Mutating an antibody Fv against a PqqD family protein

The target is a PqqD family protein from Bacteriovoracales, possibly a single domain of it: MANEGSHLGGNMLTKVGKLKTAEENGPIILENAEGKNYEVNSVIAFVWGKLDGATTDDKISEELSTIAQIENKEAQNVVTEAIKALQDVELVEAQA

The starting Fv, with its heavy chain (HC) and light chain (LC) each numbered sequentially: VH: QVQLVQSGAEVKKPGASVKVSCKASGYTFTDNDLHWVRQAPGQGLEWIGKINPGSGNTHFNQKFEDRATLTVDRSTSTVYMELSSLRSEDTAVYYCAKLSWSSRNYWGQGTTVTVSS VL: DIQMTQSPSSLSASVGDRVTITCRTSGNIISGHAWYQQKPGKAPKLLIYNTYNLEDAVPSRFSGSGSGTDYTLTISSLQPEDFATYYCQHQDLYTVTFGGGTKVEIK

Computed backbone of the complex, before any changes:
Amino acid sequence: MANEGSHLGGNMLTKVGKLKTAEENGPIILENAEGKNYEVNSVIAFVWGKLDGATTDDKISEELSTIAQIENKEAQNVVTEAIKALQDVELVEAQA
Amino acid sequence: QVQLVQSGAEVKKPGASVKVSCKASGYTFTDNDLHWVRQAPGQGLEWIGKINPGSGNTHFNQKFEDRATLTVDRSTSTVYMELSSLRSEDTAVYYCAKLSWSSRNYWGQGTTVTVSS
Amino acid sequence: DIQMTQSPSSLSASVGDRVTITCRTSGNIISGHAWYQQKPGKAPKLLIYNTYNLEDAVPSRFSGSGSGTDYTLTISSLQPEDFATYYCQHQDLYTVTFGGGTKVEIK
């Protein structure tokens, strides 16, 4: 049975792994389930933090558009690219 | 046309403060952050911080957090940068800039601040 | 915050040479990467924004590329007016960082 989802990619995504406690104004480090560390900018960390299995890509994009002062279409592109980068390093999973 | 016009050159003694202005025109002032960047003689560009003129929210390079203050006068579309407890290493050209991720950036003409004994 | 290492810090080249300047970021970024040219006594001039986009009136010999942590500015055929210092920049949600600069000198 094919899984049905939103026009933005089907299954809802949820973050996995953990944010390592960053030193004040230090790097943002995300650790995946295999213990591998990835330094990311605040944009990627923002998107990752919003992936809770319930918040849609569209909602994340709206929030990013406001914070970054960019058009919503550009924010949508950034969110899509951030999610791909997070998936590539196993920092998100589809919620079953 | 977007323009950022800064106040004139300043000469200060160590321990003093300086306040540099940046008057913006040609765009919606409250919709866009204004940034401050400095460059000491022979050195690279150093970001100081930014202010959102609509909300008044500020963010700073940690190096400047305890000495830099950004304020706004919305009625004149002007942002102010004040740097306190000046030292000789604060001698630099100070720029205001409208920086954007995905579109054009605009820079003020620069304000030379000289700190000398 | 993301740190950027720009290399080389300086280079000498001849008119007509292909010049490549690199900027390595300490962590992954998606957008907000730019390149600037600065000549002595002048404000920085935007060349490339959002990694690939040429600013208006910038000659087509300039190009940007990169992803993840590796970004480059290329000048396909160096001209005398390209003698300048070049900076990479990253604009994050709340902060901005500049690379250390690359001084390009004409032989």
């Amino acid at each position: 049975m094919a899984n049905e989802g939103s026009h933005l990619g089907g299954n809802m995504l949820t973050k996995v792994g953990k944010l390592k406690t960053a030193e004040e104004n230090g790097p943002i480090i995300l650790e995946n389930a295999e213990g591998k560390n990835y330094e990311v900018n605040s944009v990627i960390a923002f998107v990752w933090g919003k992936l809770d299995g319930a918040t849609t890509d569209d909602k994340i994009s709206e929030e990013l558009s406001t914070i970054a002062q960019i058009e919503n279409k550009e924010a949508q592109n950034v969110v899509t690219e951030a999610i791909k980068a997070l998936q590539d390093v196993e920092l998100v999973e589809a919620q079953a | 046309q977007v323009q950022l016009v800064q106040s004139g050159a300043e000469v200060k003694k160590p321990g003093a403060s300086v306040k540099v202005s940046c008057k913006a025109s040609g765009y919606t002032f409250t919709d866009n952050d204004l940034h401050w960047v400095r460059q000491a003689p022979g050195q690279g560009l150093e970001w100081i911080g930014k202010i959102n003129p609509g909300s008044g929210n500020t963010h700073f390079n940690q190096k400047f957090e305890d000495r830099a203050t950004l304020t706004v006068d919305r009625s004149t579309s002007t942002v102010y940068m004040e740097l306190s407890s000046l030292r000789s290493e604060d001698t630099a050209v100070y720029y205001c800039a409208k920086l954007s991720w995905s579109s054009r950036n605009y820079w003020g003409q620069g304000t030379t601040v000289t700190v000398s004994s | 915050d993301i740190q950027m290492t720009q290399s080389p810090s300086s280079l000498s080249a001849s008119v007509g040479d292909r010049v490549t300047i690199t900027c390595r970021t300490s962590g992954n970024i998606i957008s907000g990467h730019a390149w600037y040219q600065q000549k002595p006594g002048k404000a920085p001039k935007l060349l490339i924004y959002n990694t690939y986009n040429l600013e208006d009136a910038v000659p087509s010999r300039f190009s940007g590329s990169g992803s993840g942590t590796d970004y480059t500015l290329t000048i396909s055929s160096l001209q005398p007016e390209d003698f300048a210092t070049y900076y990479c920049q990253h604009q994050d949600l709340y902060t901005v960082t500049f690379g250390g600069g690359t001084k390009v000198e004409i032989k």

All structures and binding changes described here are computed predictions, not measurements.

For the first design, LC L93G, predicted binding seemed far weaker than for the starting Fv, the current lead. In CDR-L3, L93 had rested against target S42, V43, F46 and I67, with a backbone hydrogen bond to S42. The variant could not be placed reliably, probably because glycine left this largely hydrophobic patch uncovered.

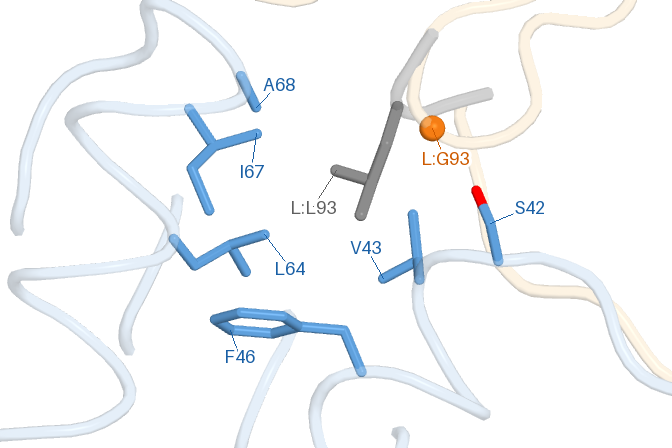
LC L93G laid onto the lead's pose, with the old side chain gray, the new one orange and target residues, including V43, F46 and I67, blue. Dashes in these pictures mark polar contacts in a single prediction; only those that persist from model to model count as bonds in the text.

With LC G27E, the predicted affinity declined sharply. G27 in CDR-L1 had only grazed target E39 and V40, and the variant's binding mode was uncertain. Glutamate may have crowded the loop or been repelled by E39.

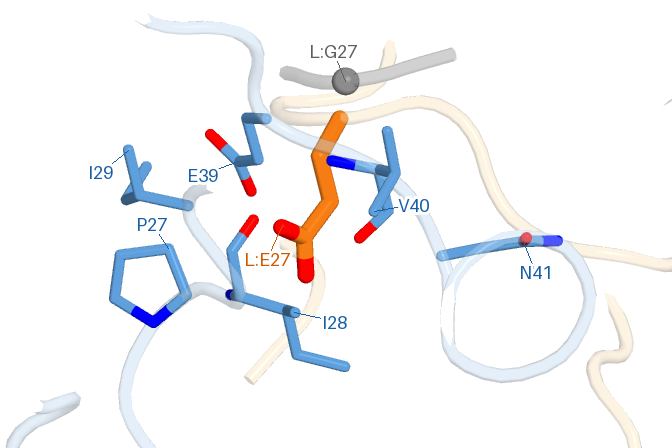
LC G27E laid onto the lead's pose, near target E39 and V40.

Modelled binding with LC S31V worsened greatly. S31 in CDR-L1 had made slight contact with V78 on a target helix. Valine might seem a natural partner for it, but no dependable complex emerged, and the old contact does not explain why.

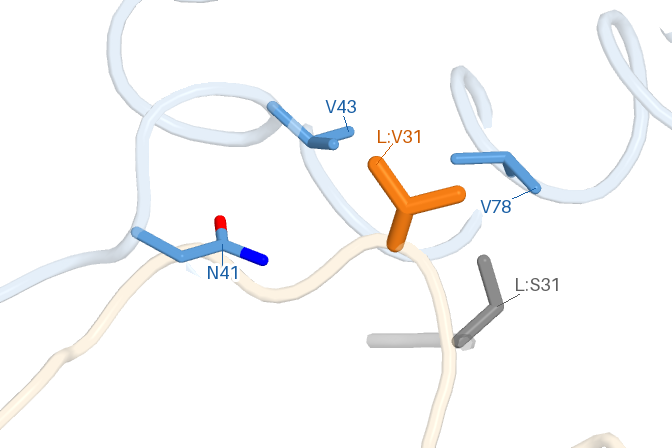
LC S31V laid onto the lead's pose, near target V43 and V78.

Predictions for LC G27W suggested much poorer binding. Swapping glycine's light touch on target E39 and V40 for a large ring left the Fv without a clear placement. Since tryptophan is uncharged, limited room or a need for glycine's flexibility would explain both this and G27E better than repulsion.

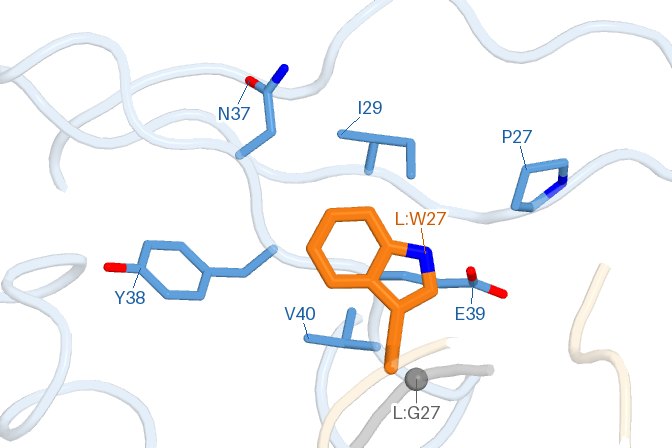
LC G27W laid onto the lead's pose, near target Y38, E39 and V40.

Computed binding after LC D92G deteriorated severely. This CDR-L3 aspartate had hydrogen bonded to target N41 and S42, and to the backbone of S42 and V43. A carboxylate suits the exposed backbone amides where a helix begins. Glycine cannot replace it, which likely explains why the variant found no convincing position.

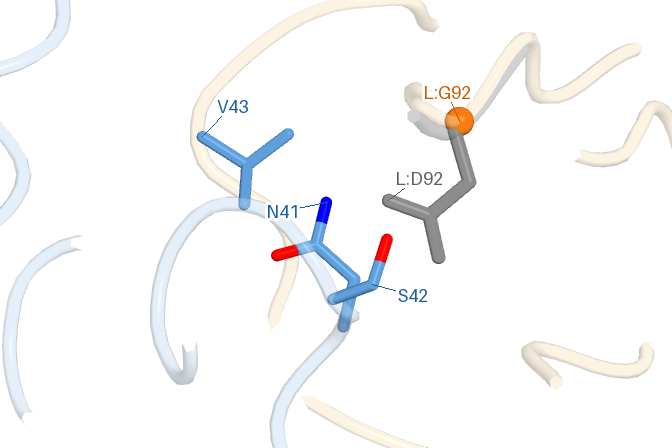
LC D92G laid onto the lead's pose, beside target N41, S42 and V43.

The design bearing LC I29L was predicted to engage the target far less tightly than the current lead. I29 in CDR-L1 had leaned on target N41, whereas the leucine variant's placement was doubtful. The two residues are isomers, so the position of the side chain's branch may matter for supporting the loop.

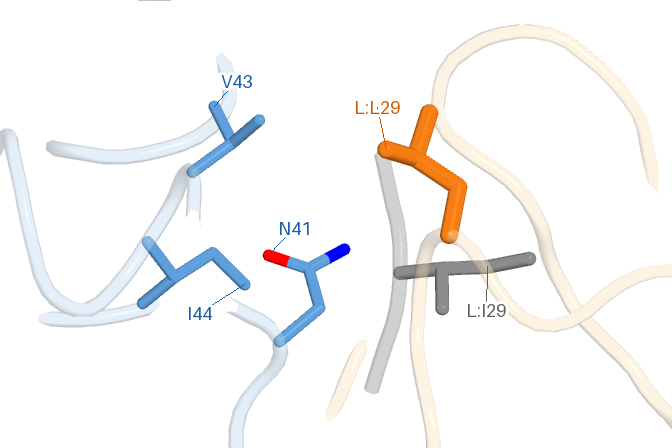
LC I29L with target N41, V43 and I44.

Predicted binding strength for LC G27T seemed far below the current lead's. Even a modest side chain beside target E39 and V40 gave no trustworthy complex. With acidic, aromatic and small polar replacements all faring badly, the loop probably depended on glycine's size or backbone freedom, however little it touched the target.

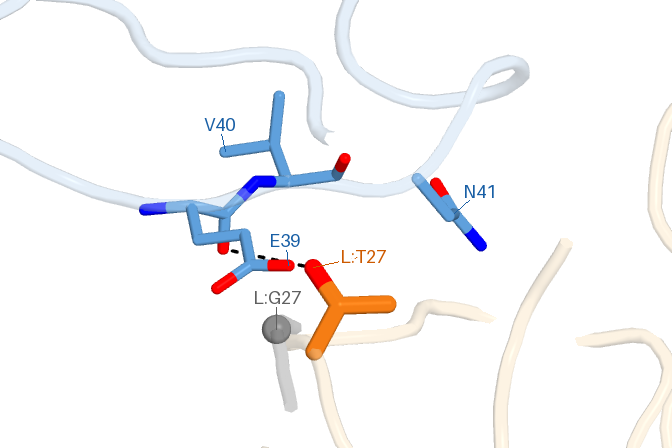
LC G27T with target E39, V40 and N41.

For LC Y94E, the computed affinity fell steeply. The CDR-L3 tyrosine had lain against I67 on a target helix, and the variant's position was unresolved. A charged glutamate is plausibly a poor substitute for an aromatic ring beside this hydrophobic side chain.

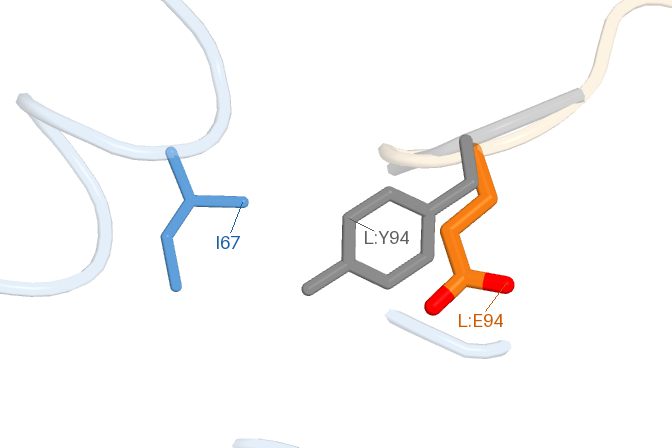
LC Y94E laid onto the lead's pose, next to target I67.

Binding with HC D31R was predicted to worsen considerably. D31 in CDR-H1 had merely brushed target Q69, yet the arginine variant could not be docked with any certainty. The mutation reversed a charge and added length, but so faint a contact does not account for the loss.

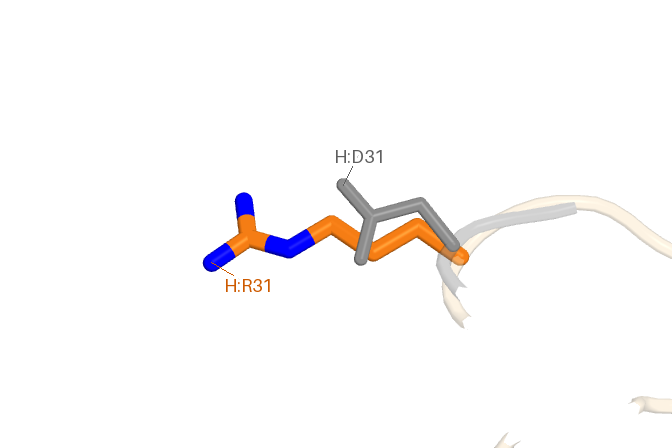
HC D31R laid onto the lead's pose, with no target residue close enough to be drawn.

Modelling LC Y94G suggested far poorer binding, again without a reliable complex. Glycine removed the ring that had met target I67 and introduced no charge. Taken with Y94E, this pointed to the missing tyrosine as the shared problem.

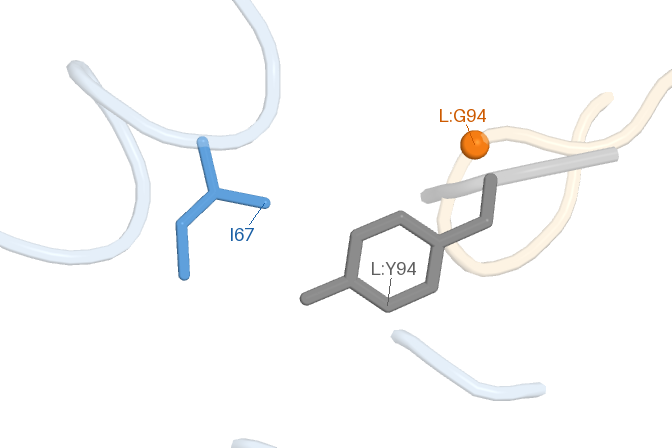
LC Y94G laid onto the lead's pose, next to target I67.

Predicted binding after LC L93N deteriorated sharply, and the Fv's placement became uncertain. Asparagine is close to leucine in size, but its polar amide is ill suited to target V43, F46 and I67. Together with L93G, this implied that the site needed hydrophobic bulk.

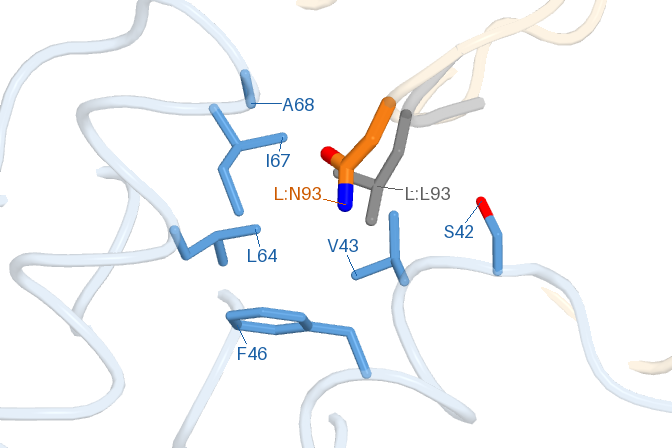
LC L93N laid onto the lead's pose, facing target V43, F46 and I67.

The design bearing LC N50P was expected to hold the target much less tightly than the current lead. N50 in CDR-L2 had hydrogen bonded to target E74, and the variant had no well-defined binding mode. Proline cannot donate that bond and may also have distorted the loop.

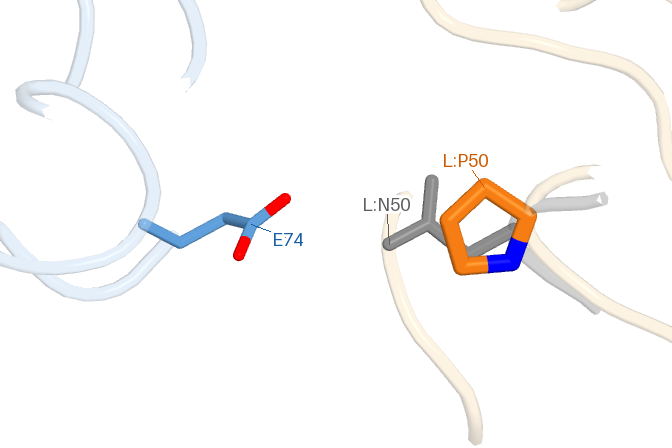
LC N50P laid onto the lead's pose, near target E74.

Predicted binding strength for LC N28L seemed higher than for the current lead. N28 in CDR-L1 had formed backbone-to-backbone hydrogen bonds with target E39 and N41. Leucine kept them and added side-chain contact with target V40, a hydrophobic pairing that likely supplied the gain. This design became the current lead.

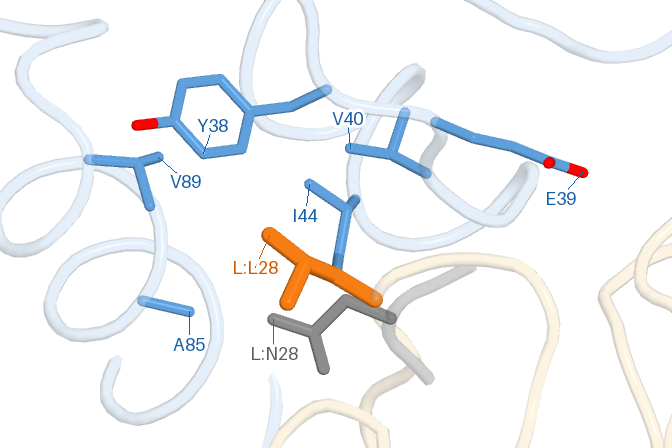
LC N28L with target Y38, E39, V40 and V89.

When LC S31N was added, the predicted affinity improved. In the current lead, S31 already sat against target V78, and asparagine did the same, so the contacts do not explain the gain. The contrast with S31V may reflect a preference for a polar or non-β-branched residue, although valine was tried before N28L was present. S31N joined N28L in the current lead.

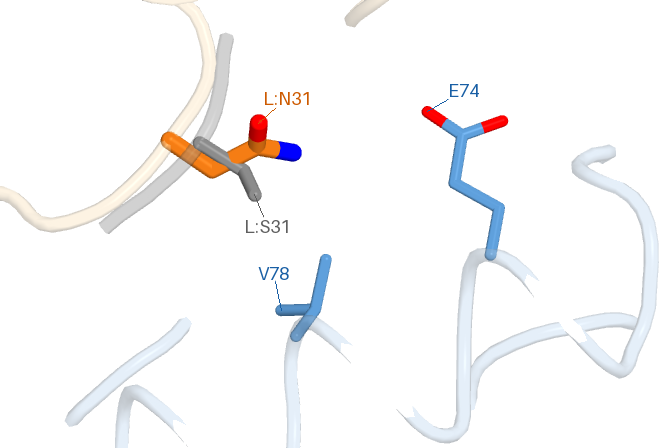
LC S31N with target E74 and V78.

Computed binding with HC S102I worsened greatly. In the current lead, this CDR-H3 serine touched target E74 and hydrogen bonded to it. Isoleucine still touched E74 and also reached target I70, but lost the bond. The new hydrophobic contact apparently could not make up for leaving a carboxylate beside a nonpolar group, and serine was kept.

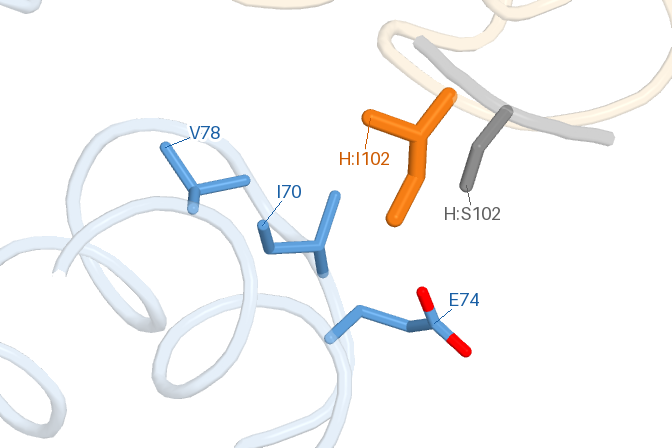
HC S102I with target I70, E74 and V78.

Modelling LC I30V suggested better binding than for the current lead. In CDR-L1, I30 had nestled against the target's helical residues I44, V78 and A82. Valine kept I44 and A82 while trading V78 for E81. Being shorter but still hydrophobic and β-branched, it may have fitted more comfortably between the helices. The mutation was carried forward.

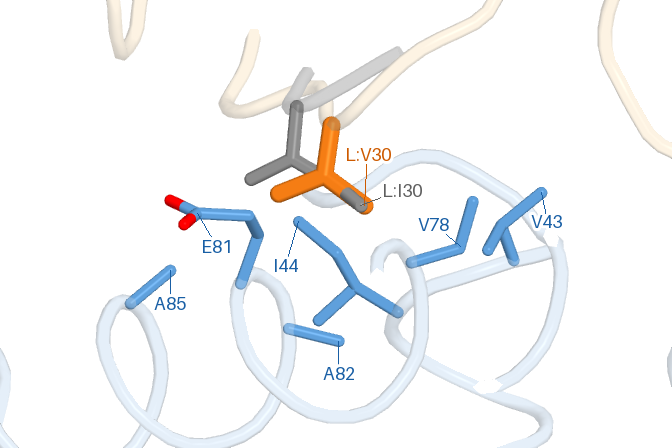
LC I30V with target I44, V78, E81 and A82.

The best design overall was LC N28L+I30V+S31N, with a confidently modelled interface and far better predicted binding than the starting Fv: VH: QVQLVQSGAEVKKPGASVKVSCKASGYTFTDNDLHWVRQAPGQGLEWIGKINPGSGNTHFNQKFEDRATLTVDRSTSTVYMELSSLRSEDTAVYYCAKLSWSSRNYWGQGTTVTVSS VL: DIQMTQSPSSLSASVGDRVTITCRTSGLIVNGHAWYQQKPGKAPKLLIYNTYNLEDAVPSRFSGSGSGTDYTLTISSLQPEDFATYYCQHQDLYTVTFGGGTKVEIK

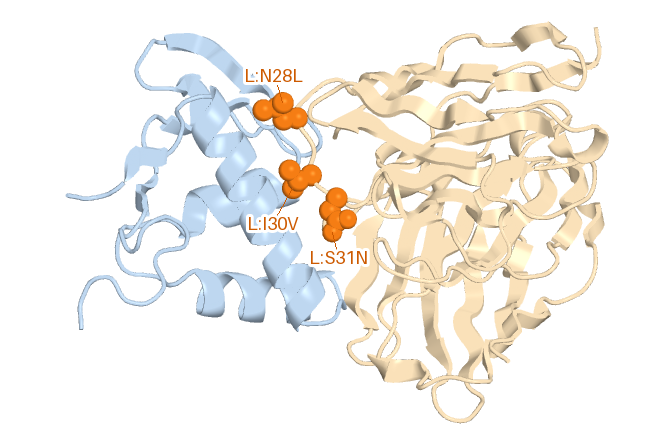
The final complex, with the target pale blue, the Fv pale orange and the mutated side chains as orange spheres.

For this target, the predictions favored an interface carried largely by CDR-L1 and CDR-L3. In CDR-L1, they favored leucine at LC 28, which in the final model met target Y38, V40 and V89 while its backbone bonded to E39 and N41. They also favored a compact valine at LC 30 against target I44, E81 and A82, and asparagine at LC 31 beside target V78. LC G27 and I29 were best left alone.

In CDR-L3, the predictions favored keeping the carboxylate of LC D92 at target N41, S42 and V43, the hydrophobic LC L93 against target V43 and F46, and the aromatic LC Y94 against target I67. Near target E74, they preferred the polar HC S102 and LC N50 to the nonpolar replacements tried. HC D33 bonded to target Q69, HC W101 covered target V43, A68 and I70, and LC H90 bonded to target N41, but these were never varied.

The changes to avoid, by these predictions, were adding a side chain at LC 27, stripping the side chains from LC 92 to 94, putting asparagine or glutamate against the hydrophobic patch around target I67, and giving up hydrogen bonds to target E74. Valine at LC 31 and arginine at HC 31 were also disfavored, so a residue with little target contact was not necessarily free to change.